Shaping a minibinder against a bacterial glyoxalase

The surface covered on this glyoxalase from Pseudomonadota is a patch of beta strands and adjoining loops, where exposed methionines lie among charged side chains. A helical binder of 90 residues rests on it with its second and fourth helices.

Target sequence: MSQIQPVPEGYTGAIPYLTIKNAADAIEFYQKAFGAELVLRMDMPSGAVMHAEMRVGSALFMLSEQSDDWGTKSPQMLNGTPVSIMIYVPDVDALVEQAVTAGATLSMPVADQFYGDRMGCLQDPFGHNWMFSTHVEDVSEQEMSRRAEELFGQ

Starting binder: SSEAERLIEILERALAEAGDNPRAQISILFKLAMVYYRMFKAIEDKEVKKEIAEKIFELIGELLERMRARERPYAKVWYDVIREEYDALN

Modelled complex:
Amino acid sequence: MSQIQPVPEGYTGAIPYLTIKNAADAIEFYQKAFGAELVLRMDMPSGAVMHAEMRVGSALFMLSEQSDDWGTKSPQMLNGTPVSIMIYVPDVDALVEQAVTAGATLSMPVADQFYGDRMGCLQDPFGHNWMFSTHVEDVSEQEMSRRAEELFGQ
Amino acid sequence: SSEAERLIEILERALAEAGDNPRAQISILFKLAMVYYRMFKAIEDKEVKKEIAEKIFELIGELLERMRARERPYAKVWYDVIREEYDALN
């Protein structure tokens, strides 16, 4: 059976592609901070990262060095990014502590959210934004409505 | 050069230990190519530079054997760089 797999195994869903200044350093940071696994790395002869793929748990993301030739710009060049990458992890407290120790900046402290997730938000040293969550409570629709009313006044 | 030769030995051992994992093999082959390219840039002897460039072409061939079609342009980046510098040696 010589059937093409239009969606390759392990490449499902939306895959973030990050443009990074000093992407080689970012790979080392993501390994240390998030326990990310390096799946693939292809370097330029110059040593710049042409393309890399990493995984946090089952969450795949891609990255490359910023390039004037290809018109790709890092958050540092753009002075920000509109995207935050959300990943569920088994222990958000441990991961966020590890990431801050490795050099991430905490932008929202880890806390229980009304909808049953425990979540923290970080900015990495390369300017990309991350949200990590652990699902800790299955909240009924009725309780969800009650909590939302209490929190937002509706 | 002796440091480069040791790195090559380490990377070749890692390549063998990667088994049938083409993603890991590709990553290691690019690192091997980088070590050979640094040697190429550091050496002045044209005949030695040609030998090193030919080894890099062999590594590019090994990359192409393992790469998916959409990944092969990354090997072409290497080919174009090395071909140009190789041809400049006359």

Every structure and outcome here is computed, and no affinity is measured. Each variant is compared with the parent, the best design so far. Changed residues always belong to the binder, and the residues they contact belong to the target.

1. Q: Arg23 hydrogen-bonds to the target's Tyr11, packs on Leu40 and forms a salt bridge with Glu53, while Val77 rests on Met44 and Met50. What do R23K and V77A do? A: Predicted affinity is far lower. Lys23 keeps arginine's contacts and adds Val39, but Ala77 only grazes the methionines, so lost hydrophobic packing is the likelier cause.

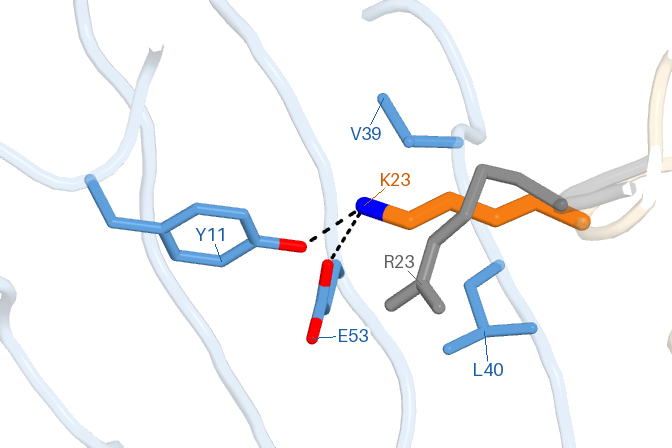
R23K beside target Tyr11, Leu40 and Glu53, with the old side chain gray, the new one orange and target residues blue. Dashes in these pictures mark polar contacts in a single prediction; a bond that most other predictions lack is treated as absent in the text.

2. Q: Ser27 hydrogen-bonds to the backbone of target Arg41, and the binder's loop residue Ile43 has no steady contact. How do S27T and I43T fare? A: The variant ranks higher and becomes the parent. Thr27 keeps the bond and Thr43 stays off the target, so contacts do not explain the gain.

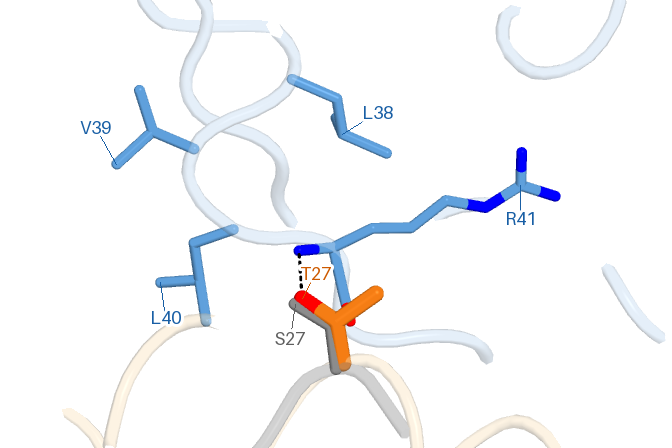
S27T beside target Leu40 and Arg41.

3. Q: Arg23 meets Leu40 and Glu53, Ala24 grazes Val39, Phe30 packs on Met42 and Met50, and Tyr74 on Met42, Met50 and His51. What follows from R23K, A24Y, F30L and Y74H? A: The variant falls far behind in the prediction, with no reliable binding arrangement. Shrinking both aromatics over the methionines may be responsible, though no change is isolated.

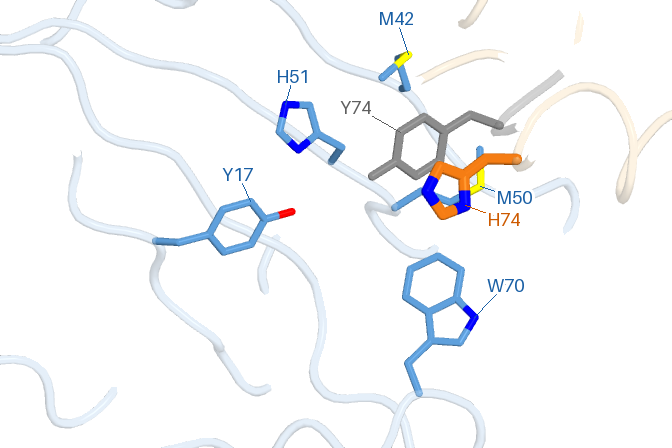
Y74H, overlaid on the parent's pose, near target Met42, Met50 and His51.

4. Q: Phe30 covers Met42 and Met50, and Glu71 touches Met42 near the like-charged Glu53. What about F30M with E71D? A: The predicted effect is strongly negative, and the binder cannot be placed with confidence. A flexible methionine may be a poor substitute for a flat ring, though the shorter acid could also contribute.

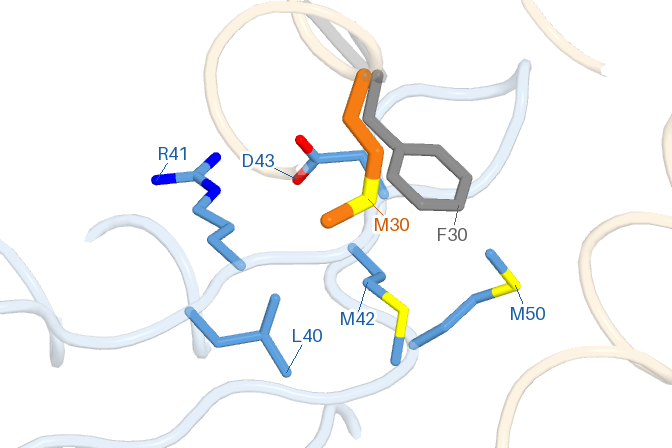
F30M, overlaid on the parent's pose, near target Met42 and Met50.

5. Q: Thr27 bonds to the Arg41 backbone, Lys31 lies near that arginine's positive charge, Phe30 covers Met42 and Met50, and Val81 touches Pro45. How do T27I, F30L, K31Y and V81L compare? A: This is a far poorer predicted binder, with an uncertain pose. Losing both hydroxyl and ring plausibly outweighs any relief of charge repulsion.

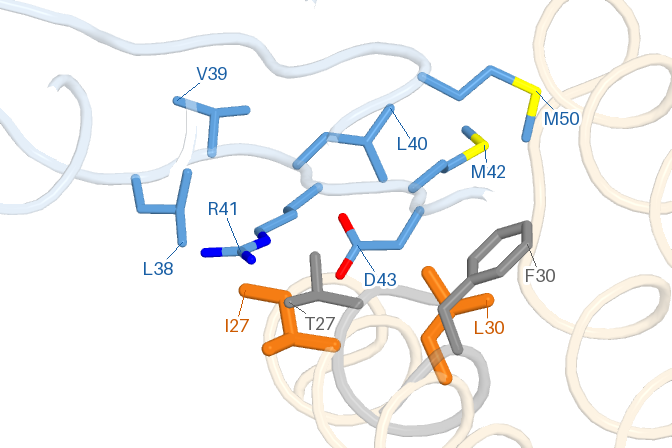
F30L and T27I near target Arg41, Met42 and Met50.

6. Q: Met34 packs on target Asp43 and Gly47, while Ala69 makes no lasting contact. What happens with M34G and A69E? A: Predicted affinity is higher, and both changes carry forward. Neither new residue steadily touches the target, and the binder's Glu71 leaves Met42. The methionine's packing appears dispensable, but the source of the gain is unclear.

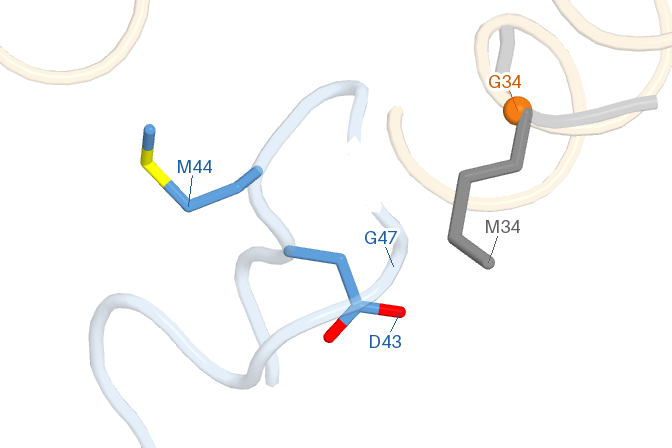
M34G near target Asp43 and Gly47.

7. Q: Arg23 engages Tyr11, Leu40 and Glu53, and Trp78 hydrogen-bonds to the Asp43 backbone while packing on Met44 and Pro45. Where do R23I and W78L land? A: Far lower in the ranking. Ile23 retains only Leu40, and Leu78 only Pro45. Neither side chain can hydrogen-bond, and leucine covers less surface than tryptophan, which may explain the drop.

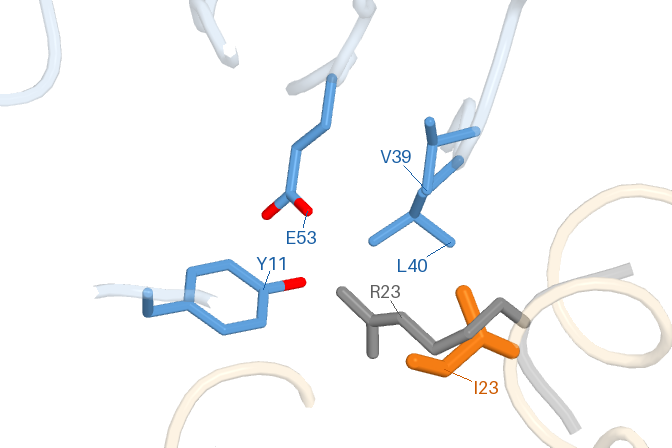
R23I beside target Tyr11, Leu40 and Glu53.

8. Q: On helix 4, Glu71 sits near Glu53, Tyr74 covers Met42, Met50 and His51, Trp78 holds Asp43 through Pro45, and Val81 touches Pro45. What do E71L, Y74L, W78H and V81M bring? A: Much lower predicted affinity. Leu71 gains Met42 and Met81 keeps Pro45, but Leu74 loses His51 and His78 retains only Pro45. The binder's Arg23 also loses its salt bridge. Smaller replacements for the aromatics probably fit this surface less well.

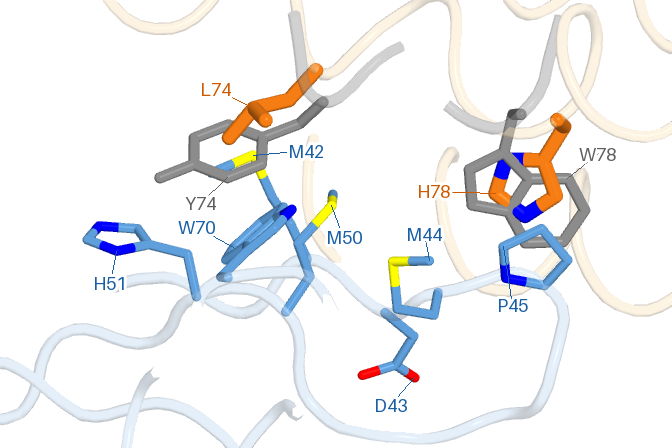
Y74L and W78H near target Met42, Asp43, Met44, Pro45, Met50 and His51.

9. Q: Neither Pro22 nor Ile82 steadily touches the target. What is the effect of P22K and I82V? A: The ranking is about level, and the parent stays. Both new residues also lie outside the interface, which may be why they matter little.

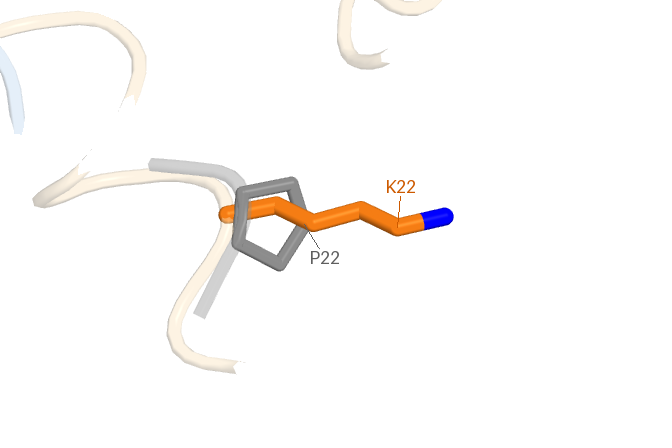
P22K, with no target residue close enough to draw.

10. Q: Phe30 lies on Met42 and Met50, and Trp78 spans Asp43 through Pro45. How does the design respond to F30I and W78M? A: It comes out far behind in the prediction and finds no dependable pose. Both replacements are hydrophobic, suggesting that shape, or tryptophan's hydrogen bond, matters as well.

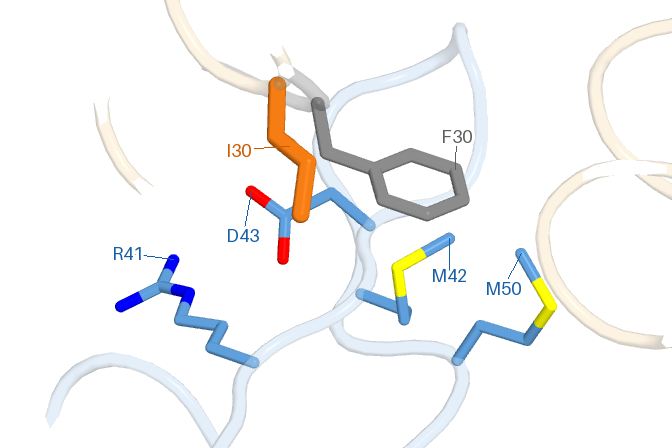
F30I near target Met42 and Met50.

11. Q: Loop residue Arg68 hydrogen-bonds to and packs on target Tyr11, while Glu12, Leu63 and Ile82 have no steady contacts. What comes of E12Q, L63V, R68P and I82V? A: A better predicted binder, which becomes the parent. None of the new residues steadily contacts the target. Proline might help by stiffening the loop, but its effect is not separated from the others.

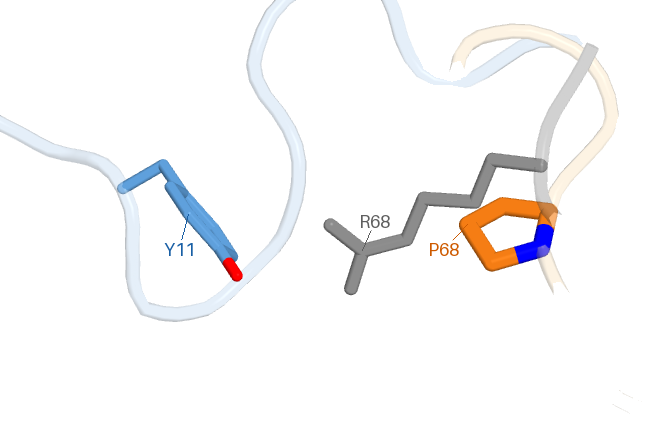
R68P near target Tyr11.

12. Q: Arg23 contacts Tyr11 and Leu40 and pairs with Glu53, which also has the binder's Glu71 nearby. What do R23D and E71H do? A: Predicted affinity is about the same, so the parent remains. Asp23 keeps only Leu40, His71 brushes its target neighbours, and the binder's Tyr74 gains target Trp70. Removing repulsion at 71 may offset the lost bonds, or those bonds may matter little. This makes W78L the stronger suspect in variant 7.

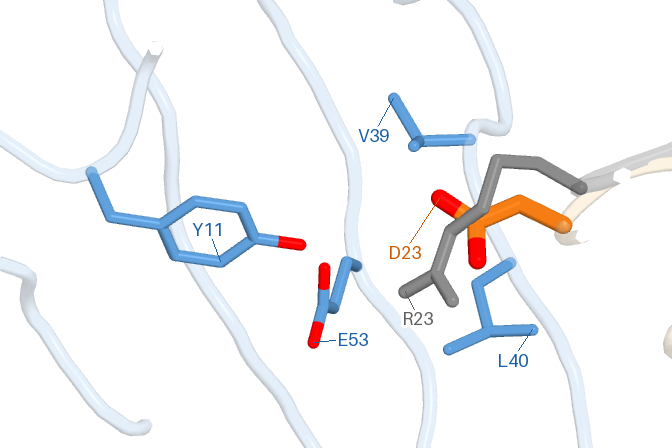
R23D beside target Tyr11, Leu40 and Glu53.

13. Q: Arg70 packs on target Pro8, and Tyr74 on Met42, Met50 and His51. How do R70G and Y74D fare? A: The predicted effect is sharply negative, with no trustworthy placement. Aspartate probably suits the methionine patch poorly, and glycine may also loosen the helix.

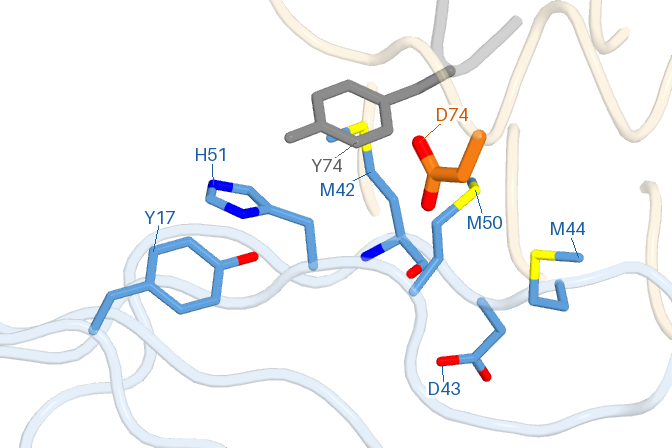
Y74D, overlaid on the parent's pose, near target Met42, Met50 and His51.

14. Q: Tyr37 touches Pro45, and Tyr74 covers the methionines and His51. What about Y37L with Y74R? A: The variant ranks far lower, and its pose is unresolved. Arginine is long but charged, and probably cannot replace a ring here. The share due to Leu37 is unknown.

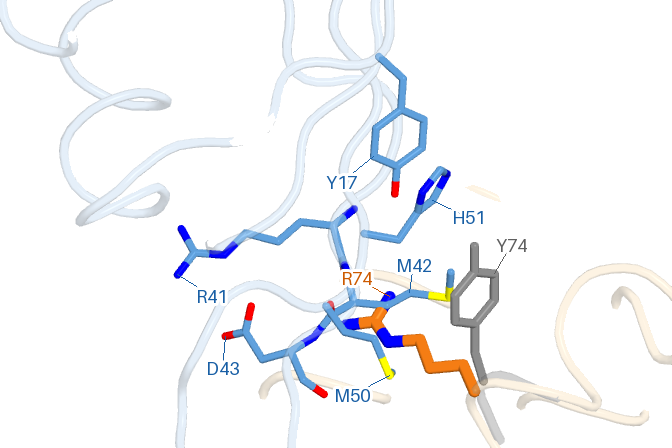
Y74R, overlaid on the parent's pose, near target Met42, Met50 and His51.

15. Q: Thr27 packs on Arg41 and bonds to its backbone, while Val82 lies off the target. What happens when T27S and V82I restore the starting residues? A: The prediction barely moves, and the parent is kept. Ser27 makes the same contacts, so either small hydroxyl side chain seems to serve. The earlier gains may therefore owe little to Thr27 or Val82.

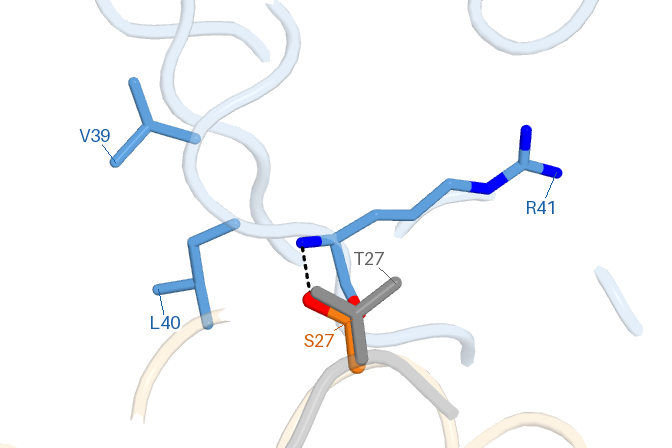
T27S beside target Leu40 and Arg41.

16. Q: Arg23 meets Tyr11, Leu40 and Glu53, Phe30 meets Met42, Tyr74 covers Met42, Met50 and His51, and Trp78 spans Asp43 through Pro45. Where do R23Y, F30A, Y74M and W78Y leave the design? A: Far behind in the prediction, without a convincing pose. Altering the central aromatics together likely dismantles the packing, though blame cannot be divided.

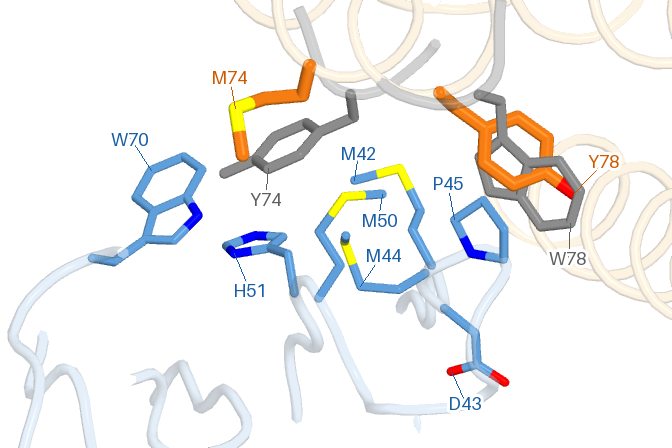
W78Y and Y74M, overlaid on the parent's pose, near target Met42, Met44, Pro45 and Met50.

17. Q: Arg6 has no steady target contact, and Thr27 holds Arg41. What follows from R6K and T27N? A: Predicted affinity is far lower. Lys6 stays off the target, while Asn27 lets go of Arg41. The binder's Arg23 also loses its salt bridge, and its Ile26 loses Met42. Asparagine, though polar, probably has the wrong geometry for the backbone bond.

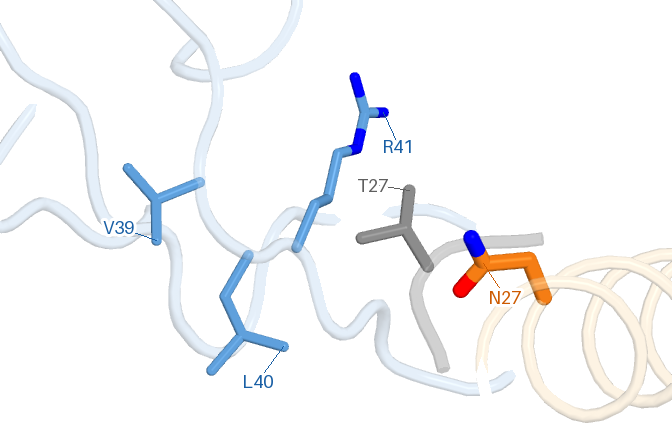
T27N beside target Leu40 and Arg41.

18. Q: Thr27 bonds to the Arg41 backbone, and Phe30 packs on Met42. How do T27A and F30Y compare? A: They make a far poorer predicted binder, with no reliable pose. Alanine's side chain cannot make the bond, and tyrosine's hydroxyl may crowd the interface; either could be responsible.

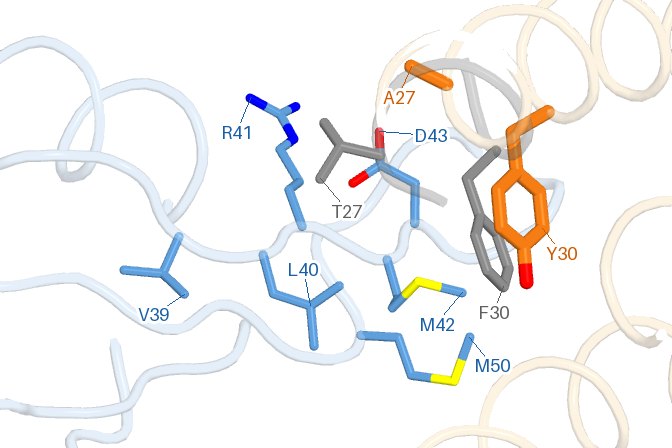
F30Y and T27A near target Arg41, Met42 and Met50.

The best design is variant 11, carrying E12Q, S27T, M34G, I43T, L63V, R68P, A69E and I82V. It ranks far higher than the start, and its interface is predicted with confidence.

Final binder: SSEAERLIEILQRALAEAGDNPRAQITILFKLAGVYYRMFKATEDKEVKKEIAEKIFELIGEVLERMPERERPYAKVWYDVVREEYDALN

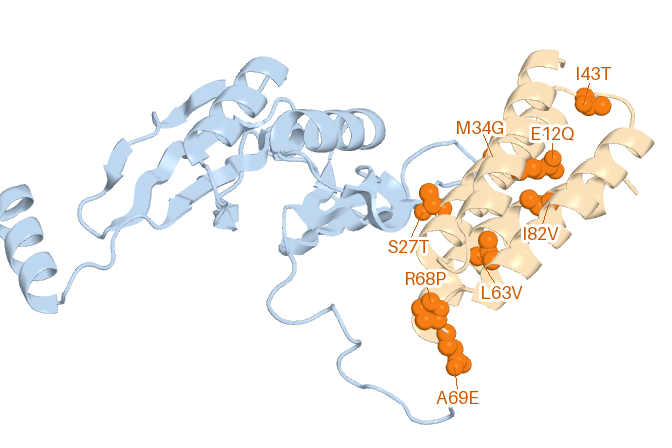
The final complex, with the target pale blue, the binder pale orange and side chains that differ from the start as orange spheres.

What does this target want? The predictions favor hydrophobic cover for its Met42, Met44, Pro45 and Met50, centered on the binder's Phe30, Tyr74 and Trp78 and supported by Ile26, Tyr37, Val77 and Val81. They also favor hydrogen bonds to the target's backbone, from serine or threonine at binder position 27 to Arg41, and from Trp78 to Asp43. The binder's Arg23 pairs with target Glu53, but can give way to aspartate when His71 accompanies it.

The predictions argue against replacing the central aromatics, shrinking Val77 or removing the hydroxyl at 27, although each was tried only alongside other changes. The gains come from variants that preserve this core and add no clear new contact, so their causes remain uncertain.